Scientist: How does a small helical binder cover a greasy protein surface that has charged residues along its edge? The target is a STAS/SEC14 domain-containing protein from Flavobacteriaceae.

Target sequence: MLHKIDVGDNKVVGFRWEGKYDEKGVKQSFVQFLPELQARPEMNLYLEVGSLTEVEAKAIWEEVRFDIKNLQQIVKKIEKVALVTDMKWMRTMAETSATLFPGIDLKAFSFKETDAARGFVTD

Starting minibinder: MLLFLFVLAFYLLKNDPKDVYEEFRKAIKEGLEEDDEEVIDKITDEMFKGLIDFVKKVEEKDKQ

Backbone model:
Amino acid sequence: MLHKIDVGDNKVVGFRWEGKYDEKGVKQSFVQFLPELQARPEMNLYLEVGSLTEVEAKAIWEEVRFDIKNLQQIVKKIEKVALVTDMKWMRTMAETSATLFPGIDLKAFSFKETDAARGFVTD
Amino acid sequence: MLLFLFVLAFYLLKNDPKDVYEEFRKAIKEGLEEDDEEVIDKITDEMFKGLIDFVKKVEEKDKQ
């Protein structure tokens, strides 16, 4: 489930994910994310992933549909993403993804490095 | 959100790519709201190839 957090900068939208990656949680995340995306001409994203315990296949396809429908706004508006997680596999994937998103600057951080992550997206 | 890409890549590592492709195509078609099957196939094939290349790069880093 996604919860909004205040990062202290008008350009930055912050969220924290906790729990299962399931259809209910993913649909709730769209309700949280879409108004923030639509309210701004541009934004940076600060995303904390505290836990991601079980992945439901239906949730993956729900998110693909949503992101494809909104792809133009996502790619146009988001410049920087800070991903904060203690899951190594997720940080490795984030660090590998740099060549897939030439227009988006994505960096991964551990929860010991939240000050650096906040600095990255407020820059 | 960008989280889905990482979850999808992880899912692809554990499942038959042919089955993943079929579900991925359905999601692309529904998200695009497109009726032209050739357009859907072209977009899906390009995105799926990119996803496969990404997974290969992740696997190469794991060998280090």
């Amino acid at each position: 489930m996604l919860h909004k957090i205040d990062v202290g900068d008008n350009k930055v939208v912050g969220f924290r994910w906790e729990g299962k990656y399931d259809e209910k949680g993913v649909k709730q995340s769209f309700v949280q994310f879409l108004p923030e995306l639509q309210a701004r001409p541009e934004m940076n994203l600060y995303l904390e992933v505290g836990s991601l315990t079980e992945v439901e296949a239906k949730a993956i396809w729900e998110e693909v549909r949503f992101d494809i429908k909104n792809l133009q706004q996502i790619v146009k508006k988001i410049e920087k993403v800070a991903l904060v997680t203690d899951m190594k596999w997720m940080r490795t994937m984030a660090e590998t993804s740099a060549t897939l998103f030439p227009g988006i600057d994505l960096k991964a951080f551990s929860f010991k490095e939240t000050d650096a992550a906040r600095g990255f997206v407020t820059d | 959100m960008l989280l889905f890409l990482f979850v999808l890549a992880f899912y692809l590592l554990k499942n038959d790519p042919k089955d993943v492709y079929e579900e991925f195509r359905k999601a692309i078609k529904e998200g695009l709201e497109e009726d032209d099957e050739e357009v859907i196939d072209k977009i899906t094939d390009e995105m799926f190839k990119g996803l496969i290349d990404f997974v290969k790069k992740v696997e190469e880093k794991d060998k280090q």

Colleague: It needs to bury nonpolar side chains without stranding charges. The binder's first helix lies among hydrophobic residues from the target's helices and strands, while its second reaches target W61 and V64 and its third meets target M93 and T96. All structures and binding effects here come from computation rather than measurement.

Scientist: What do the binder mutations L3->R, E23->N and F54->W do together?

Colleague: That mutant is less likely to bind, by the model. R3 trades packing on target M90 for contact with W17, a hydrogen bond to S29 and a salt bridge to E63. N23 still meets target W61, and W54 adds a hydrogen bond to the target's M93 backbone. Burying arginine may be costly, but no mutation is isolated.

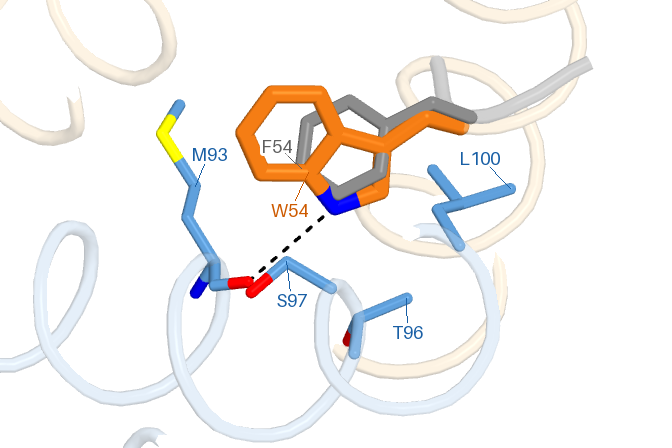
F54->W beside target M93, T96, S97 and L100, with the old side chain gray, the new one orange and the target blue. Each close-up shows one of several predicted models, with close polar atoms joined by dashes; the text follows the consensus of the predictions, so the two can differ.

Scientist: And V20->T, in the second helix?

Colleague: Predicted binding is about the same. Threonine rests against target W61, which valine only grazes, but that earns nothing, so V20 stays.

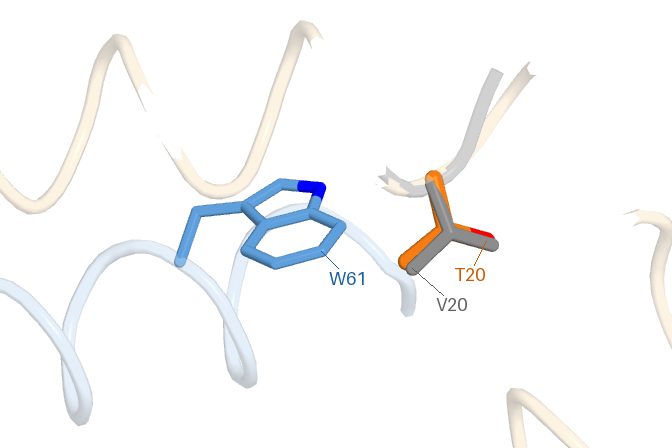
V20->T beside target W61.

Scientist: What about F6->L, L32->A and F54->S?

Colleague: The model makes binding less likely. L6 reaches target M90 but loses L83, and A32 nearly lets go of target I68. S54 hydrogen-bonds to target S97 but gives up M93 and L100. All these side chains shrink, so lost nonpolar burial is a plausible cause.

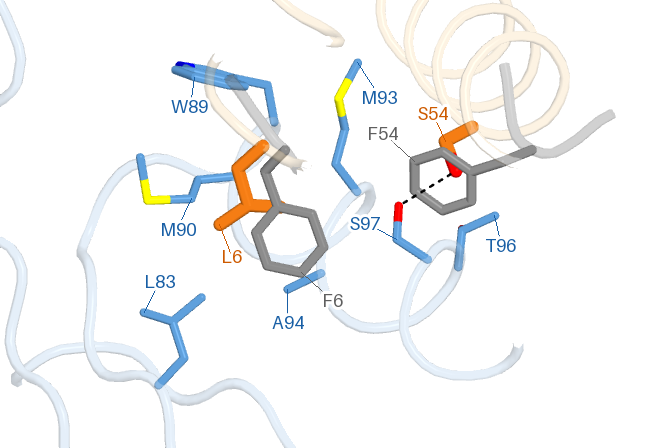
F6->L and F54->S near target L83, M93, T96 and S97.

Scientist: Suppose we combine L2->F, F4->L and V20->T?

Colleague: The predicted chance of binding hardly moves. F2 exchanges target F101 for L45, V81 and I104, while L4 exchanges target D67 for I60. T20 only skims target W61. The starting sequence remains the working design.

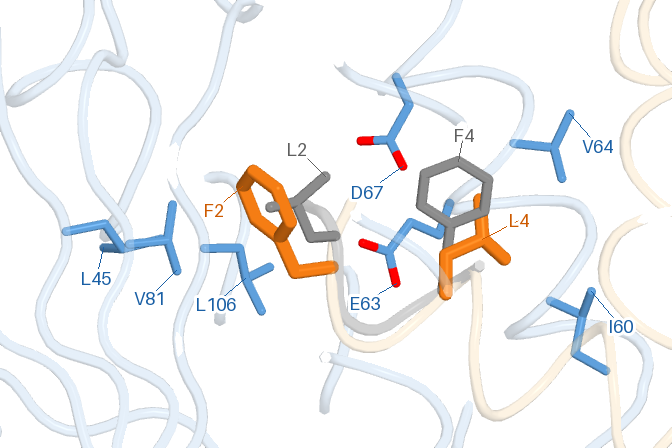
L2->F and F4->L near target L45, E63, V81 and L106.

Scientist: What does L2->P do at the start of the first helix?

Colleague: This mutant is more likely to bind, by the model, and becomes the working design. Proline keeps target L106 and meets V81 in place of F101, while binder F6 also reaches target L106. Proline is well tolerated in a helix's first turn, and its ring may hold this end in a useful shape.

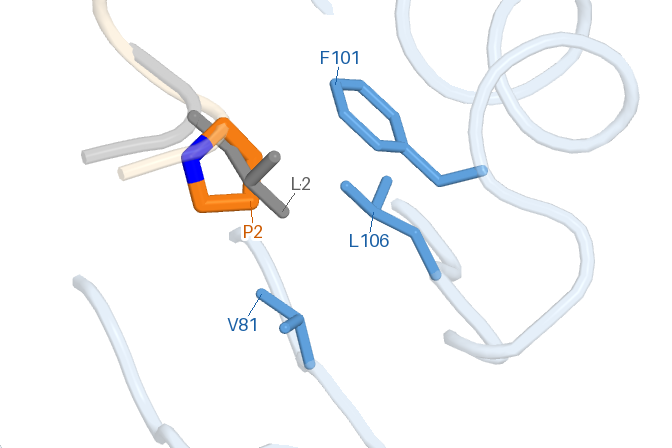
L2->P among target V81, F101 and L106.

Scientist: And F4->G?

Colleague: Binding becomes more likely in the model, so G4 is carried forward. Phenylalanine lies against target E63, V64 and D67, whereas glycine just brushes Y21 and E63. Binder P2 and F6 now reach target F101, and binder L3 reaches target L52. Removing the ring may let the helix settle better, even though glycine usually weakens helices.

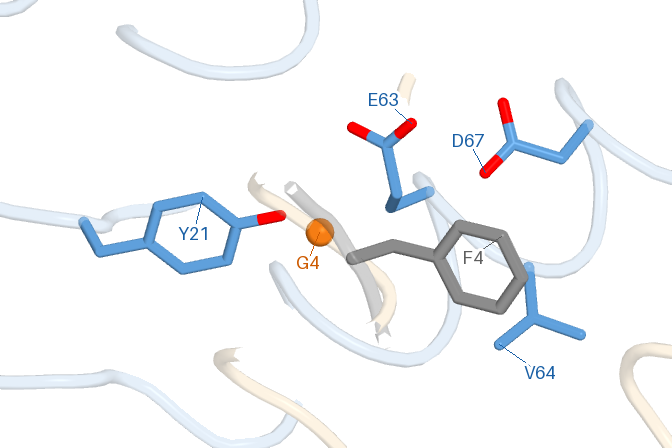
F4->G near target Y21, E63, V64 and D67.

Scientist: How about F6->W, Y11->L and E30->D?

Colleague: By the model, that mutant is far less likely to bind. W6 gains target M90 and a hydrogen bond to S97 but loses F101. L11 swaps target A57 for W61, and D30 forms a salt bridge with target R65. Binder P2 loses target F101 and L106, so the larger W6 might displace the helix tip, though the blame cannot be assigned.

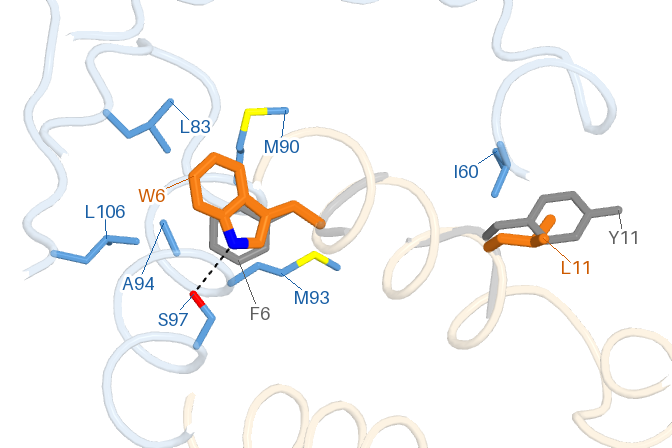
F6->W and Y11->L near target I60, L83, M93 and S97.

Scientist: What happens with P2->V?

Colleague: Binding is less likely, the model says. In the working design, proline touches target L45, V81, F101 and L106, and valine retains only L106. Similar size and greasiness apparently cannot replace the ring.

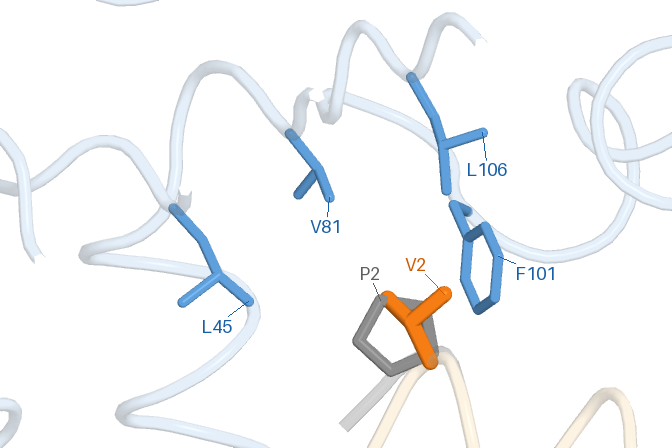
P2->V among target L45, V81, F101 and L106.

Scientist: And P2->W with F54->M and D62->R?

Colleague: The modelled likelihood of binding falls. W2 loses target F101 but spreads to I74, I78 and I104, and binder M1 loses its backbone hydrogen bond to target D67. M54 gives up target M93 and L100, while R62 drops aspartate's hydrogen bond to target T92. Tryptophan's wider reach does not rescue the combination.

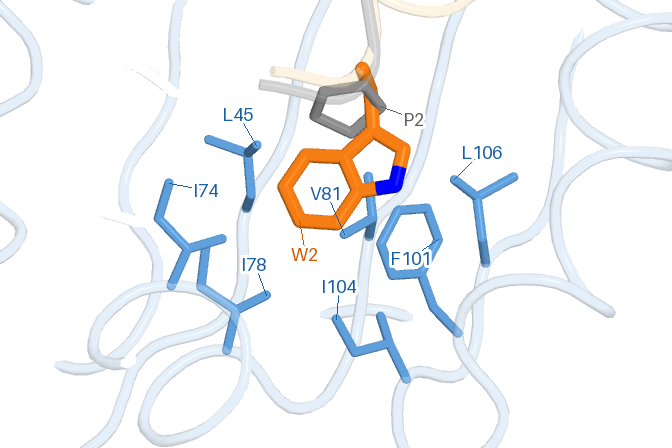
P2->W near target L45, I74, I78, V81 and I104.

Scientist: What about F6->M alone?

Colleague: The model sees little difference, and F6 stays. Methionine keeps target L83, M93, A94 and L106 while losing S97 and F101. A flexible hydrophobic chain seems able to stand in for the aromatic ring.

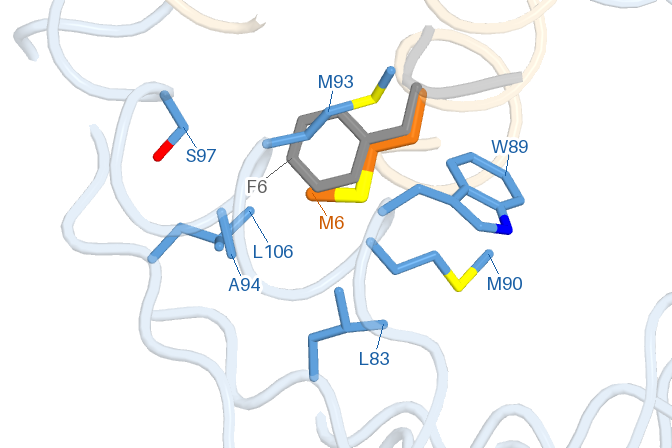
F6->M among target L83, M93, A94 and L106.

Scientist: Take M1->F, E30->R and D62->L together.

Colleague: They give a mutant the model finds more likely to bind, and all enter the working design. F1 leaves target L2 and F33 for the hydrophobic cluster of I74, I78, F101 and I104, keeping the backbone hydrogen bond to E63 but not D67. R30 pairs with target E62, although it sits near the like-charged R65. L62 replaces a hydrogen bond to target T92 with packing on T92 and W89. Any of these could contribute.

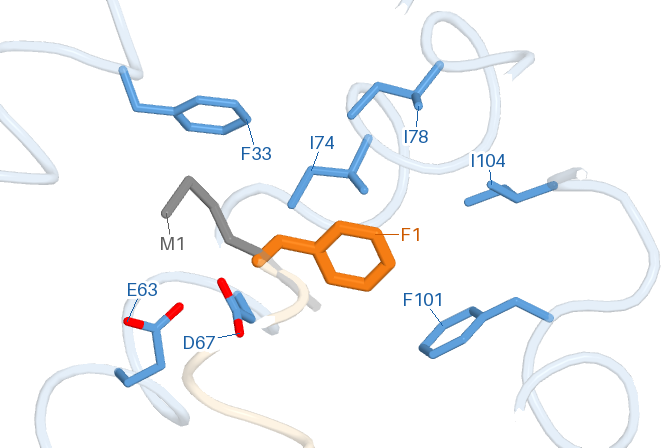
M1->F near target F33, I74, I78, F101 and I104.

Scientist: What does V7->N do?

Colleague: It leaves predicted binding about level and is not kept. Asparagine meets target Y21, V55 and I60, just as valine does, and binder G4 gains a backbone hydrogen bond to target E63. The position appears to tolerate some polarity.

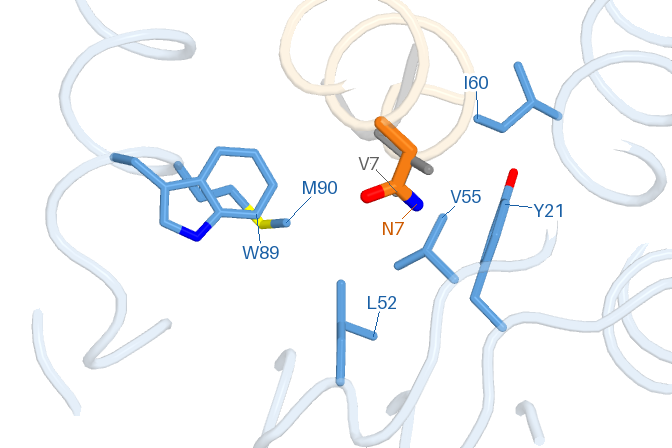
V7->N beside target Y21, V55 and I60.

Scientist: And G50->K, in the third helix?

Colleague: Binding is about as likely as before, by the model. Both residues scarcely reach target L100, so lysine adds no real partner and G50 stays.

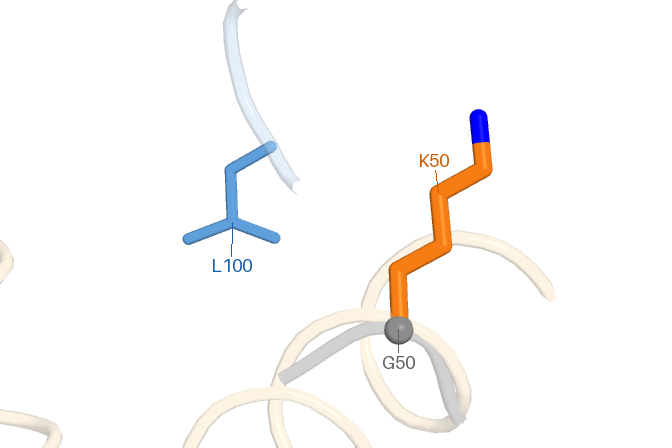
G50->K near target L100.

Scientist: How do F1->Y, L5->I and F24->L fare?

Colleague: They make binding less likely in the model. Y1 leaves the hydrophobic cluster, lying against target F33 and hydrogen-bonding to S29, perhaps because its hydroxyl needs a partner. I5 loses target L100 and L24 loses target W61, so there are several possible causes.

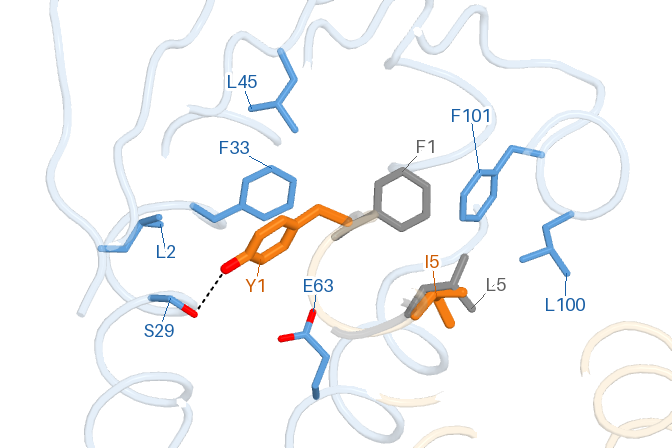
F1->Y and L5->I near target S29, F33, L100 and F101.

Scientist: What about D35->G, in a loop?

Colleague: The prediction is essentially unchanged. Neither residue makes lasting contact with the target, and D35 stays.

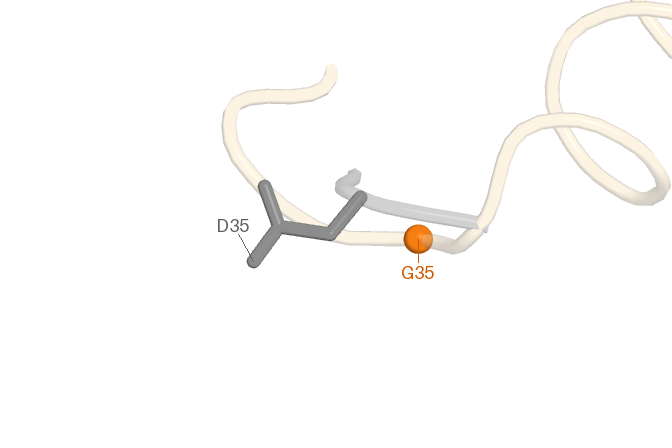
D35->G, with no target residue close enough to be drawn.

Scientist: And V7->L?

Colleague: The model rates binding about equally likely, so V7 stays. Leucine adds target L52 and W89 to valine's partners, but binder P2 loses target V81 and L106. The gains and losses may cancel.

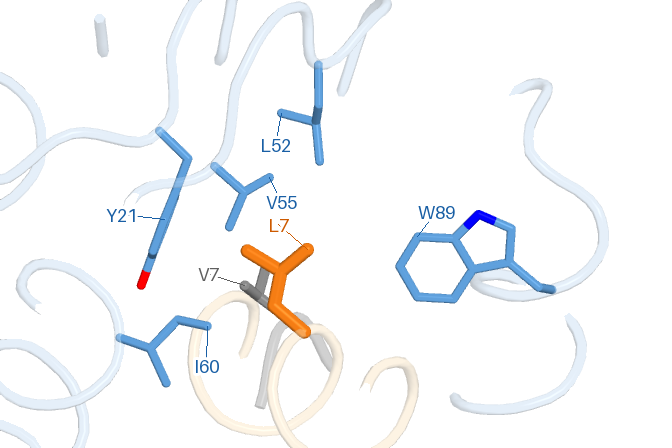
V7->L among target Y21, L52, V55, I60 and W89.

Scientist: What does P2->I do?

Colleague: That mutant is far less likely to bind, by the model. Isoleucine keeps target L106 but loses V81, while binder F6 loses target S97 and binder Y11 loses target A57. Like valine, it branches next to the backbone, which may fit poorly here. The contacts alone do not explain so large a drop.

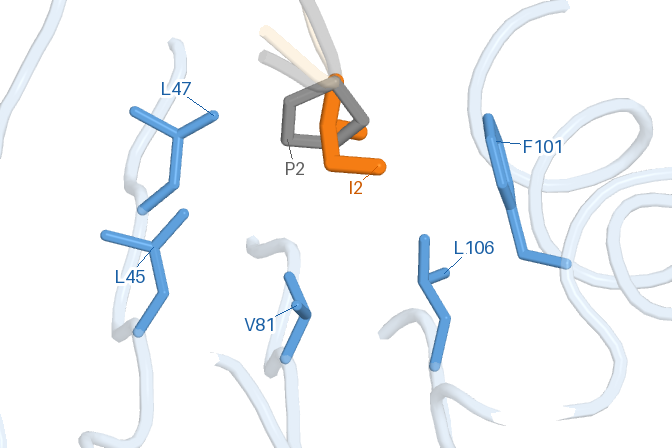
P2->I near target V81, F101 and L106.

Scientist: And F6->M with L8->H and F24->W?

Colleague: Binding becomes far less likely in the model. M6 loses target L83, S97 and L106, the more polar H8 loses target W61, and W24 keeps target W61 and V64. F6->M alone is neutral in an earlier working design, so suspicion falls on the other mutations or on the combination.

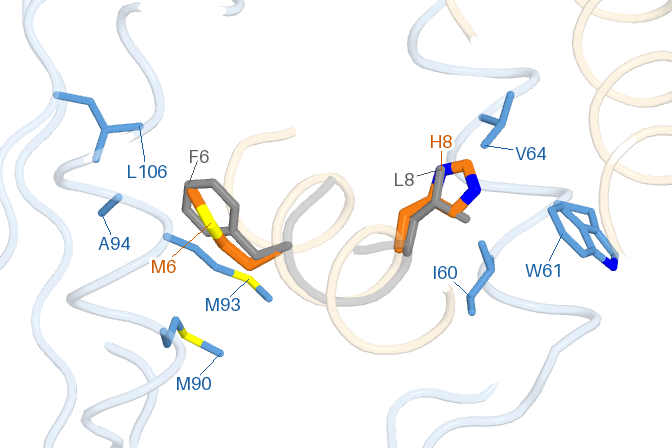
F6->M and L8->H near target I60, W61, M93 and L106.

Scientist: So which design is best overall?

Colleague: The working design carrying M1->F, L2->P, F4->G, E30->R and D62->L. By the model it is far more likely to bind than the start, and its interface is predicted with confidence.

Final sequence: FPLGLFVLAFYLLKNDPKDVYEEFRKAIKRGLEEDDEEVIDKITDEMFKGLIDFVKKVEEKLKQ

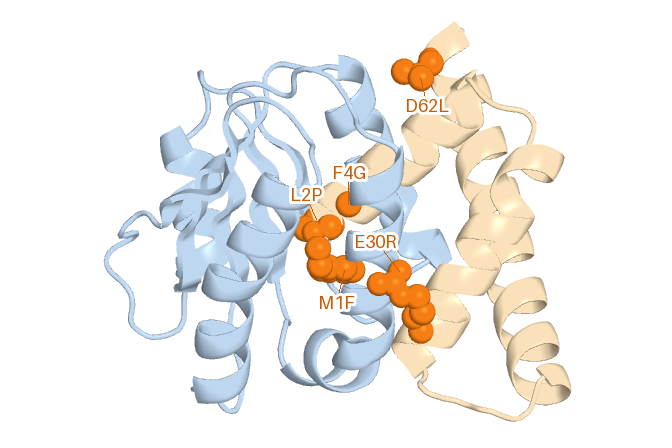
The final complex, with the target pale blue, the binder pale orange and the side chains that differ from the start as orange spheres.

Scientist: What does this target want from a binder?

Colleague: The predictions favor a largely hydrophobic first helix, with proline at position 2 against target V81 and L106 and glycine at position 4. Those are the gains shown by single mutations. Position 6 suits phenylalanine or methionine beside target L83 and M93, while position 7 accepts valine, leucine or asparagine. F1, R30 and L62 are favored as a set, meeting the target's I74 cluster, E62 and W89 respectively.

Binder L3, L5, L8, F24 and F54 supply further nonpolar cover and look worth keeping, though their replacements appear only in combinations. The predictions argue against valine or isoleucine at position 2 and phenylalanine at position 4, and they suggest caution about trading hydrophobic packing for new hydrogen bonds or salt bridges.